# Reading the interface between a minibinder and an archaeal Holliday junction resolvase

A phenylalanine sits on a strand of our target, an archaeal Holliday junction resolvase, and side chains from a loop and two helices of an 87-residue minibinder gather around it. All the structures and binding effects described here come from prediction, with no laboratory measurement behind them.

Target sequence: MVTNYERGRAFEYRVKQYLEKQGYFVVRSAGSHFPDLIAIKHGKVLAVEVKRYKPSQSVIQEVEEKAQELLRYGITPCLAYLDGDGKIRLVIL

Starting binder: DDEDFTDEEIANMSFPKGKTSKNMTDEELYEYDLNNAKRFIAYGTRLYEKAKADPEKAYKIPGIEMALKMAKSPEADYAKLAAEAAQ

A model of the two together, with the target as the first chain:
């Protein structure tokens, strides 16, 4: 049985582990629509929005608009999604 | 490297032994996320202090500070954190 707290986050935990294997320390950002995850490595900061499926261009543009303020801080906005072959794809916006 | 994770940080990044998001209660997952945020803040604080001490790393400070503010609570609102940073 999948809990309500866990239901929307199962894929987020997979993306978190994916980034951790690449050397990032990752935390879930709660209470916000963007970003889903914050990742940091040697002072490089990613703000990652997690989508279960490949996003359309309009979804990409919406995330870019939400992320615009973070660029001032040198934070890199990203989208992560599950590709059709079951692999995690990370797109830098 | 001083910016690498400590052994304690590595040991505490993953779910507890034998646990996954599917076999943990909502309370366990919430506590895991809270503890993970605490460890993220400890790591980011180490990076912040290193960046303050090294002029070649000072450009990293704004991003590290913002990352720390976003991580202070799993229920933190980004708008509240941004308002605090503007003070």
């Amino acid at each position: 049985m999948v809990t309500n707290y866990e239901r929307g986050r199962a894929f987020e935990y997979r993306v978190k582990q994916y980034l951790e294997k690449q050397g990032y320390f990752v935390v879930r950002s709660a209470g916000s629509h963007f970003p889903d995850l914050i990742a940091i490595k040697h002072g490089k900061v990613l703000a990652v929005e997690v989508k279960r499926y490949k996003p359309s261009q309009s979804v990409i543009q919406e995330v870019e608009e939400k992320a615009q303020e973070l660029l001032r801080y040198g934070i890199t906005p990203c989208l992560a999604y599950l590709d059709g072959d079951g692999k995690i794809r990370l797109v830098i916006l | 490297d001083d910016e690498d994770f400590t052994d304690e940080e590595i040991a505490n990044m993953s779910f507890p032994k034998g646990k996954t998001s599917k076999n943990m209660t909502d309370e366990e997952l919430y506590e895991y996320d809270l503890n993970n945020a605490k460890r993220f803040i400890a790591y980011g604080t180490r990076l912040y202090e290193k960046a303050k001490a090294d002029p070649e790393k000072a450009y990293k400070i704004p991003g590290i500070e913002m990352a720390l503010k976003m991580a202070k609570s799993p229920e933190a609102d980004y708008a509240k954190l941004a308002a605090e940073a503007a003070q």

That phenylalanine is the target's Phe25. The binder's second helix crosses it and the neighboring strand residues, while the third helix reaches toward the target's Tyr73 and Ile75. Each variant makes one swap in the incumbent, the best design so far, and is compared with it.

## 1. Isoleucine 10 to leucine

The isoleucine 10 to leucine variant is predicted to engage the target about as strongly as the incumbent does. Neither side chain makes steady contact with the target from this spot in the binder's first helix, so exchanging these isomers probably matters little to the interface. The starting design stays.

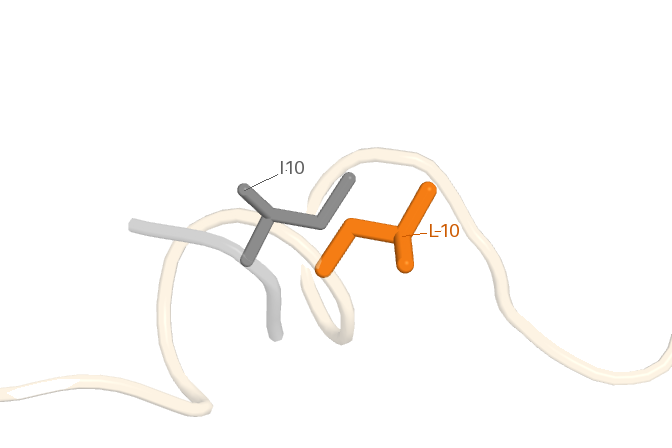
Isoleucine 10 to leucine, with the old side chain gray and the new one orange; target residues, blue in the close-ups, are too distant to be drawn here. Each close-up shows one of several predicted models, with close polar atoms joined by dashes; the discussion ignores those that don't recur across predictions.

## 2. Leucine 47 to tyrosine

The swap is leucine 47 to tyrosine, and the predicted outcome is a steep decline in binding. Leu47, in the second helix, rests against the target's Ile40. With tyrosine, the complex cannot be placed reliably, so there are no new contacts to read. A large, polar-tipped ring may fit poorly here. Leucine stays.

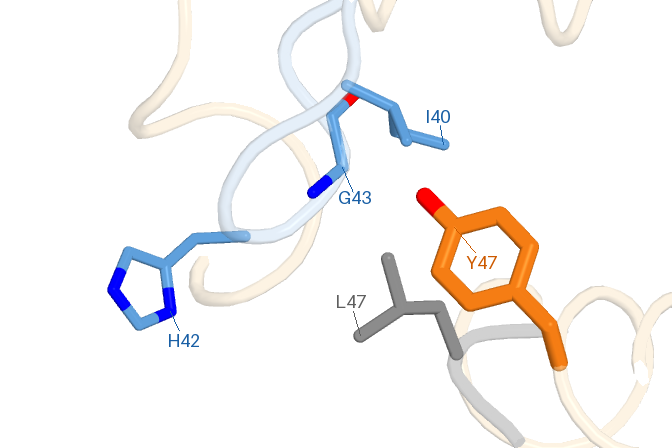
Leucine 47 to tyrosine, laid onto the earlier design's pose, with the target's Ile40, His42 and Gly43.

## 3. Lysine 60 to leucine

Set against the incumbent, the lysine 60 to leucine variant is a much stronger binder in the model. Lys60, in the third helix, hydrogen-bonds to the backbone of the target's His42; leucine instead lies against the target's Gly43. Glycine leaves its backbone exposed, which may let a side chain settle closely over it.

Distant contacts also change. The binder's Asp26 gains a salt bridge to the target's Arg9, and the binder's Ser21 loses the target's Glu6. The gain may therefore reflect a broader adjustment of the interface. This variant becomes the incumbent.

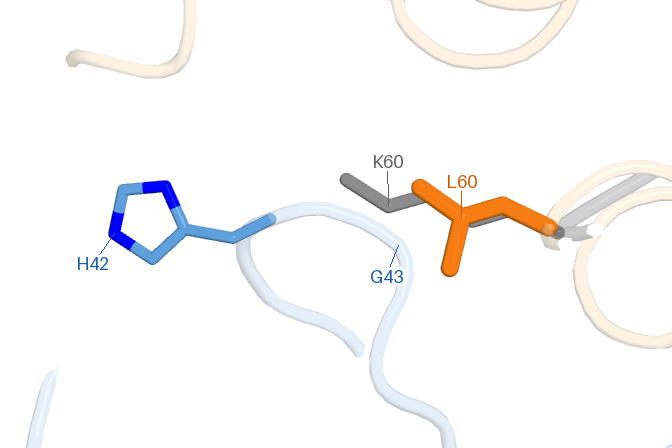
Lysine 60 to leucine, with the target's His42 and Gly43.

## 4. Tyrosine 32 to phenylalanine

Swap tyrosine 32 to phenylalanine and you get essentially no shift in predicted binding. Both rings, on the second helix, lie against the target's Tyr13. Removing the hydroxyl gives up a hydrogen bond to the target's Lys16, which appears dispensable, perhaps because water competes for it. Tyrosine stays.

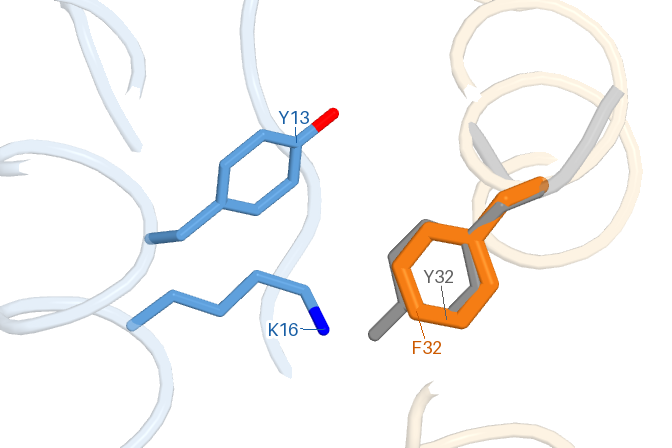
Tyrosine 32 to phenylalanine, with the target's Tyr13 and Lys16.

## 5. Arginine 39 to lysine

For arginine 39 to lysine, predicted affinity is roughly at parity. Either side chain reaches from the second helix to the target's Phe25. Both offer a positive charge on a long hydrocarbon stalk, which seems to make them interchangeable beside this ring. The incumbent stands.

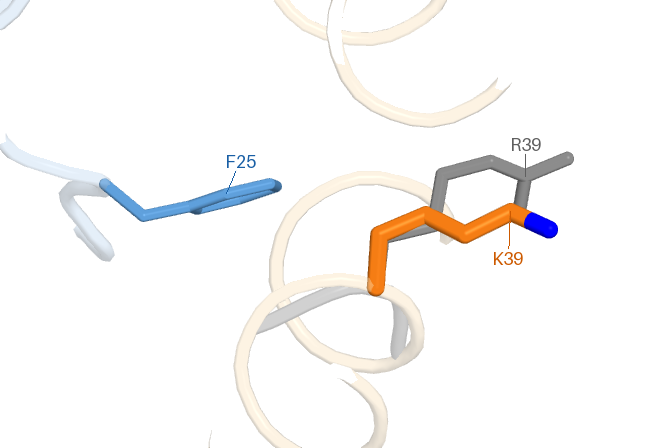
Arginine 39 to lysine, with the target's Phe25.

## 6. Phenylalanine 40 to tryptophan

The phenylalanine 40 to tryptophan variant is predicted to engage the target far less strongly than the incumbent does. Phe40, in the second helix, sits on a largely nonpolar strand surface made by the target's Phe25, Val26, Val27, Ile38 and Ile40. Tryptophan keeps these partners and adds a hydrogen bond to the Phe25 backbone.

However, the binder's Phe5, Glu9 and Met13 lose contact with the target's Gly23, Phe25 and Glu20, respectively. The larger ring plausibly nudges the binder's early segment away, and the added bond does not compensate. The swap is dropped.

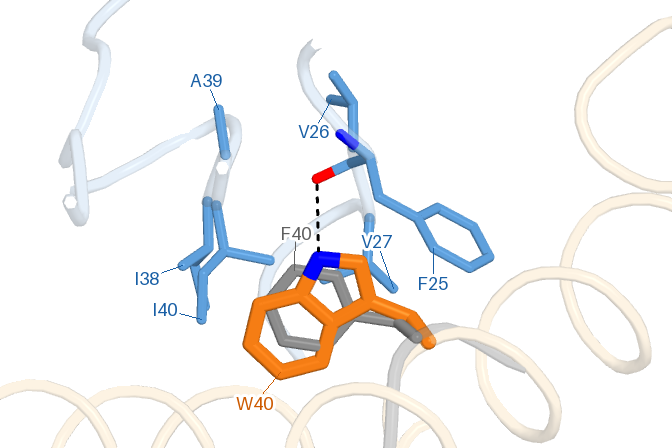
Phenylalanine 40 to tryptophan, with the target's Phe25, Val26, Val27, Ile38, Ala39 and Ile40.

## 7. Methionine 66 to leucine

Changing methionine 66 to leucine brings a sharp decline in computed binding. Both residues reach from the third helix to the target's Tyr73 and Ile75, so the local contacts do not explain it. Farther along, the binder's Pro74 and Asp77 lose the target's Val27 and Ala30. Branched leucine may seat the helix less well than slender, flexible methionine, which is retained.

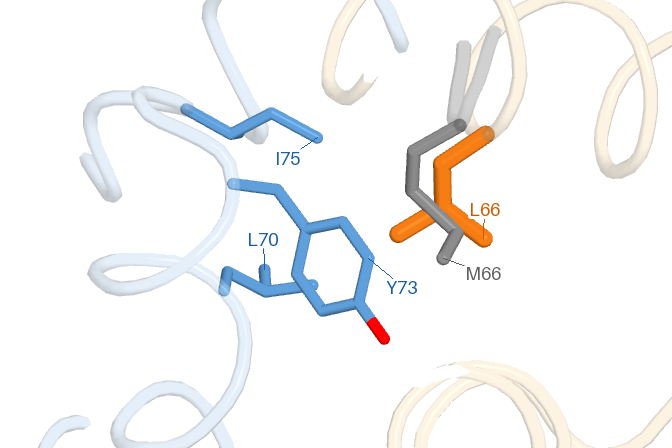
Methionine 66 to leucine, with the target's Leu70, Tyr73 and Ile75.

## 8. Serine 21 to tyrosine

Compared with the incumbent, the serine 21 to tyrosine variant is expected to be a much weaker binder. Ser21, in a loop, touches the target's Tyr13, and tyrosine spreads onto Ala10 and Arg14 of the same helix. Meanwhile, the binder's Ile64 and Pro74 lose the target's Ile40 and Val27. Extra bulk at this edge may disturb the fit elsewhere. Serine stays.

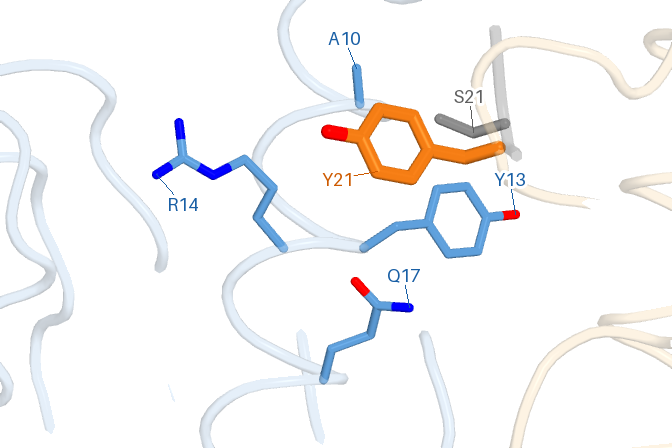
Serine 21 to tyrosine, with the target's Ala10, Tyr13, Arg14 and Gln17.

## 9. Tyrosine 78 to leucine

Swap tyrosine 78 to leucine and predicted binding falls heavily. From the third helix, Tyr78 covers the target's Ser29 and Ala30 and hydrogen-bonds to the target's Arg28 and the Ser29 backbone. Leucine keeps no steady contact, and the binder shifts position, with its second helix now touching the target's Tyr5. Leucine probably lacks the reach or flat face needed to hold this loop. The incumbent stands.

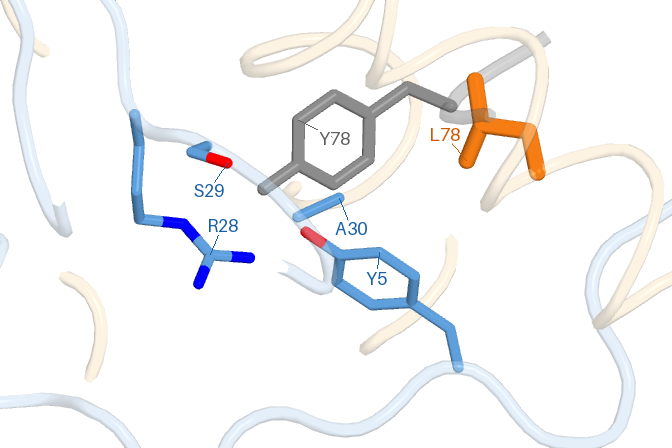
Tyrosine 78 to leucine, with the target's Tyr5, Arg28, Ser29 and Ala30.

## 10. Phenylalanine 5 to tryptophan

Phenylalanine 5 to tryptophan gives a large loss of predicted affinity. Phe5, in the binder's opening loop, lies over the target's Gly23, Tyr24 and Phe25. Tryptophan extends to the target's Ile40 and Lys41 too, but the binder's Ile64 loses Ile40 and its Glu9 loses Phe25. The bigger ring seems to gain surface at the expense of other binder residues. Phenylalanine stays.

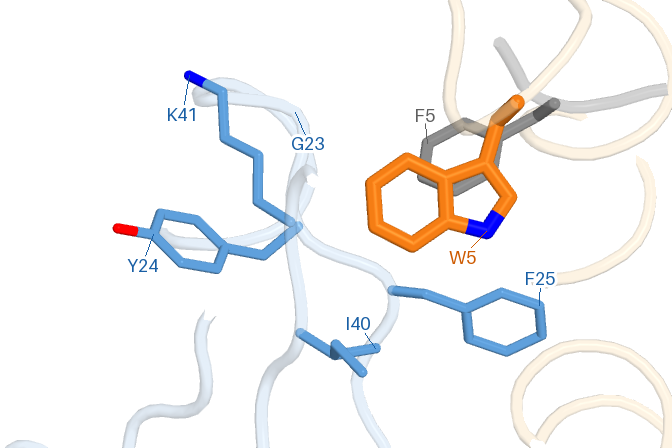
Phenylalanine 5 to tryptophan, with the target's Gly23, Tyr24, Phe25, Ile40 and Lys41.

## 11. Methionine 66 to glutamate

In the model, the methionine 66 to glutamate variant engages the target much more weakly than the incumbent does. Glutamate still meets the target's Tyr73 and Ile75, but brings a charge to a hydrophobic patch, where shedding water is likely costly. The salt bridge from the binder's Asp26 to the target's Arg9 also disappears. Since leucine fares poorly too, both shape and nonpolar character probably matter. Methionine stays.

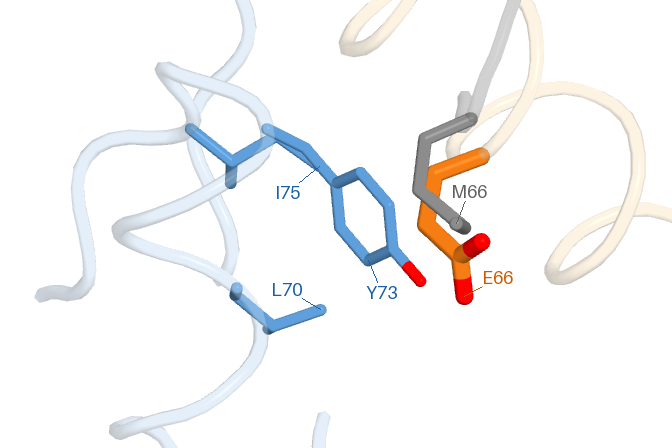
Methionine 66 to glutamate, with the target's Leu70, Tyr73 and Ile75.

## 12. Leucine 47 to histidine

The swap is leucine 47 to histidine, and the computed outcome is a large decline in binding. Histidine gives up leucine's contact with the target's Ile40 and meets the loop residues His42 and Gly43 instead. The salt bridge to the target's Arg9 is lost as well. Together with the tyrosine result, this suggests that an aliphatic side chain suits the position better than a polar ring. The incumbent stands.

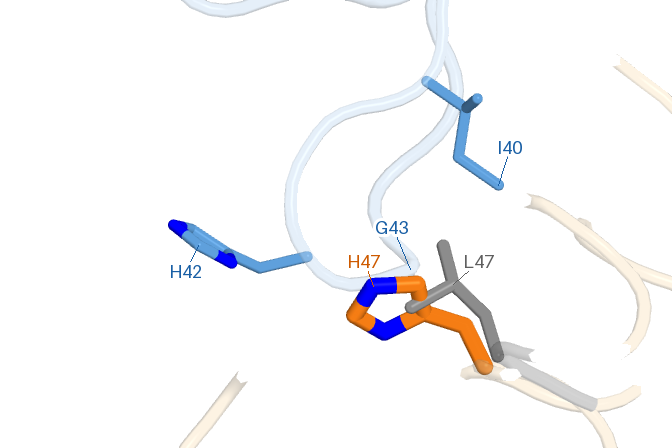
Leucine 47 to histidine, with the target's Ile40, His42 and Gly43.

## 13. Proline 74 to alanine

Set against the incumbent, the proline 74 to alanine variant is a stronger predicted binder. Pro74 contacts the target's Val27, whereas alanine only grazes the stretch from Val27 to Ala30. The binder's Tyr78 now lies against the target's Arg28, although it loses an earlier hydrogen bond to that residue.

Proline lacks the backbone NH that helices use for hydrogen bonding, so alanine may let the third helix form more regularly and present Tyr78 better. The new incumbent carries Leu60 and Ala74.

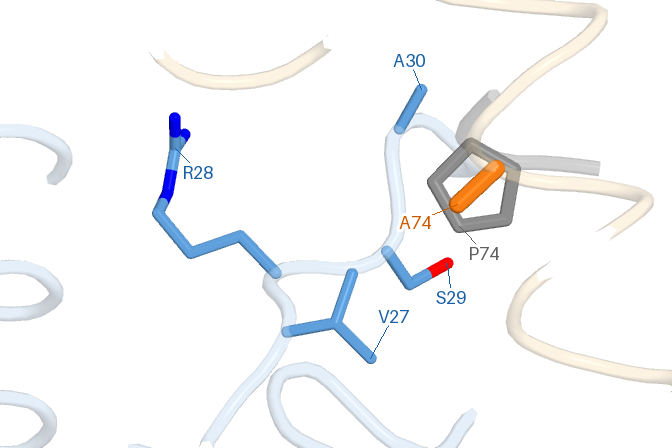
Proline 74 to alanine, with the target's Val27, Arg28, Ser29 and Ala30.

## 14. Methionine 70 to phenylalanine

Swap methionine 70 to phenylalanine and expected binding hardly shifts. Met70, in the third helix, touches the target's Pro35 and Ile38; the ring adds the target's Val27, Arg28, Ser29 and Leu37. The binder's Tyr78, however, loses its hold on Arg28, so the gains and losses may cancel. Methionine stays.

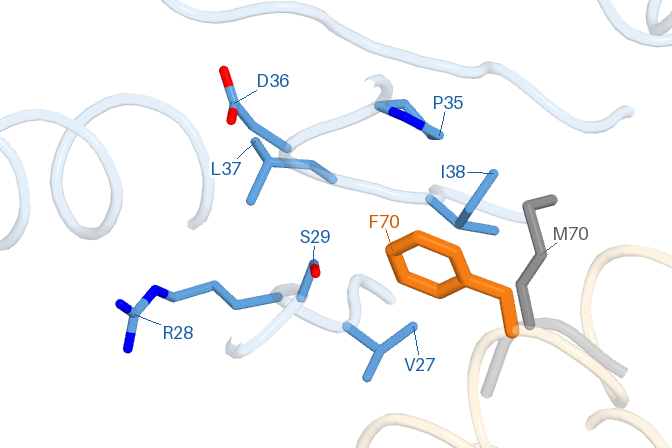
Methionine 70 to phenylalanine, with the target's Val27, Arg28, Ser29, Pro35, Asp36, Leu37 and Ile38.

## 15. Alanine 71 to glutamate

For alanine 71 to glutamate, the prediction is a loss of affinity. Ala71, in the third helix, just brushes the target's Val27. Glutamate presses against it, while the binder's Arg39 and Phe40 lose the target's Phe25 and Val26, respectively. A longer, charged side chain probably fits poorly beside this nonpolar strand. The swap is dropped.

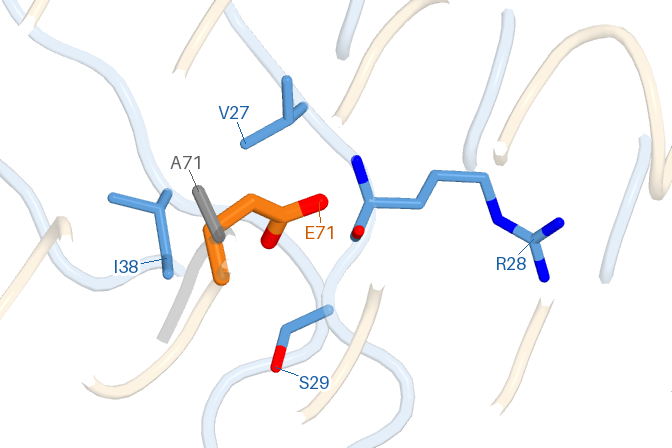
Alanine 71 to glutamate, with the target's Val27, Arg28, Ser29 and Ile38.

## 16. Tyrosine 78 to phenylalanine

The tyrosine 78 to phenylalanine variant is modelled as engaging the target about as strongly as the incumbent does. The hydrogen bonds to the backbone of the target's Arg28 and Ser29 vanish, but the ring still covers Arg28, Ser29 and Ala30. Read alongside the leucine variant, made before Ala74 arrived, this points to the ring as the useful part. Tyrosine stays.

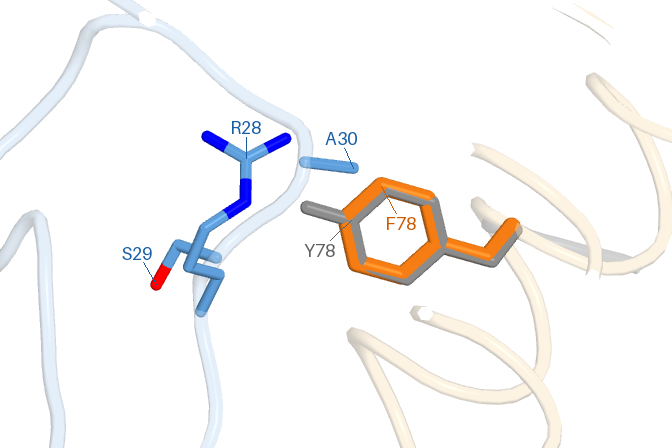
Tyrosine 78 to phenylalanine, with the target's Arg28, Ser29 and Ala30.

## 17. Leucine 60 to lysine

Changing leucine 60 to lysine leaves predicted binding about the same. Lysine now lies against the target's Gly43, as leucine does, without its original hydrogen bond to the His42 backbone.

This reverses variant 3 without undoing its large gain. With Ala74 present, either side chain may be able to settle against Gly43, though the contacts do not establish why. The benefit of leucine appears to depend on context. The incumbent stands.

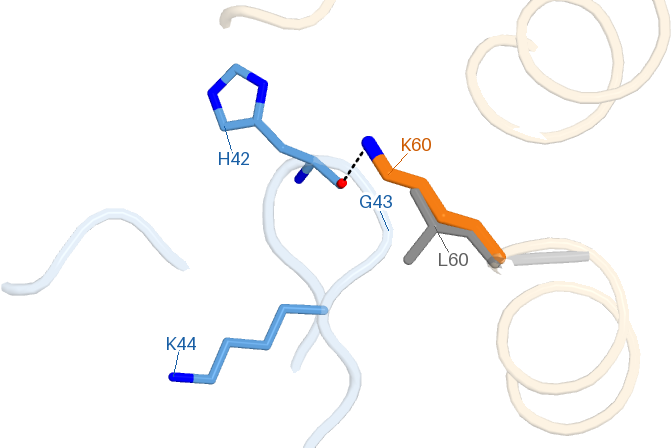
Leucine 60 to lysine, with the target's His42, Gly43 and Lys44.

## The resulting design

The best design combines lysine 60 to leucine with proline 74 to alanine. It is predicted to bind far better than the start, with a confidently modelled interface.

Final binder: DDEDFTDEEIANMSFPKGKTSKNMTDEELYEYDLNNAKRFIAYGTRLYEKAKADPEKAYLIPGIEMALKMAKSAEADYAKLAAEAAQ

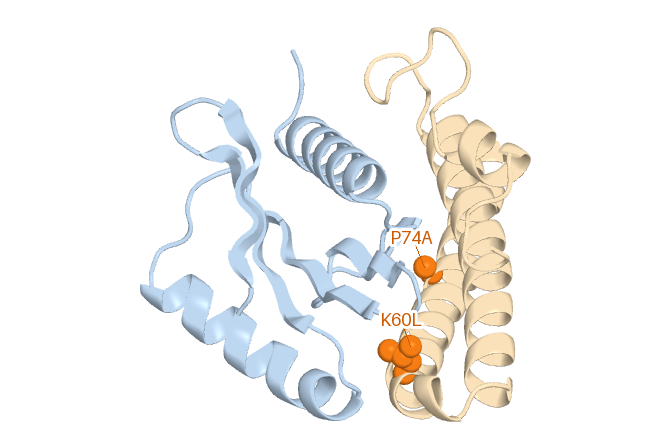
The whole final complex, with the target pale blue, the binder pale orange and the side chains that differ from the start as orange spheres.

## What this target wants from a binder

The predictions favor closely fitted nonpolar side chains over the target's strands and their adjoining loops. That means phenylalanine at binder positions 5 and 40 around the target's Phe25, leucine at 47 against its Ile40, and methionine at 66 against its Tyr73 and Ile75.

Along the third helix, they favor alanine at 71 and 74 and an aromatic ring at 78 over the target's Arg28 to Ala30. Position 60 lies against the target's Gly43, and accepts leucine or lysine once Ala74 is present. Conservative swaps are tolerated at 10, 32 and 39, as is phenylalanine at 70. The binder's Asp26 and Asp33 form salt bridges with the target's Arg9 and Arg28, but neither is tested by a swap.

The predictions argue against extra bulk at 5, 21 and 40, polar rings at 47, glutamate at 66 or 71, leucine at 66 or 78, and proline at 74. Swaps that add local contacts often lose others elsewhere, so judge each side chain by how the whole binder sits.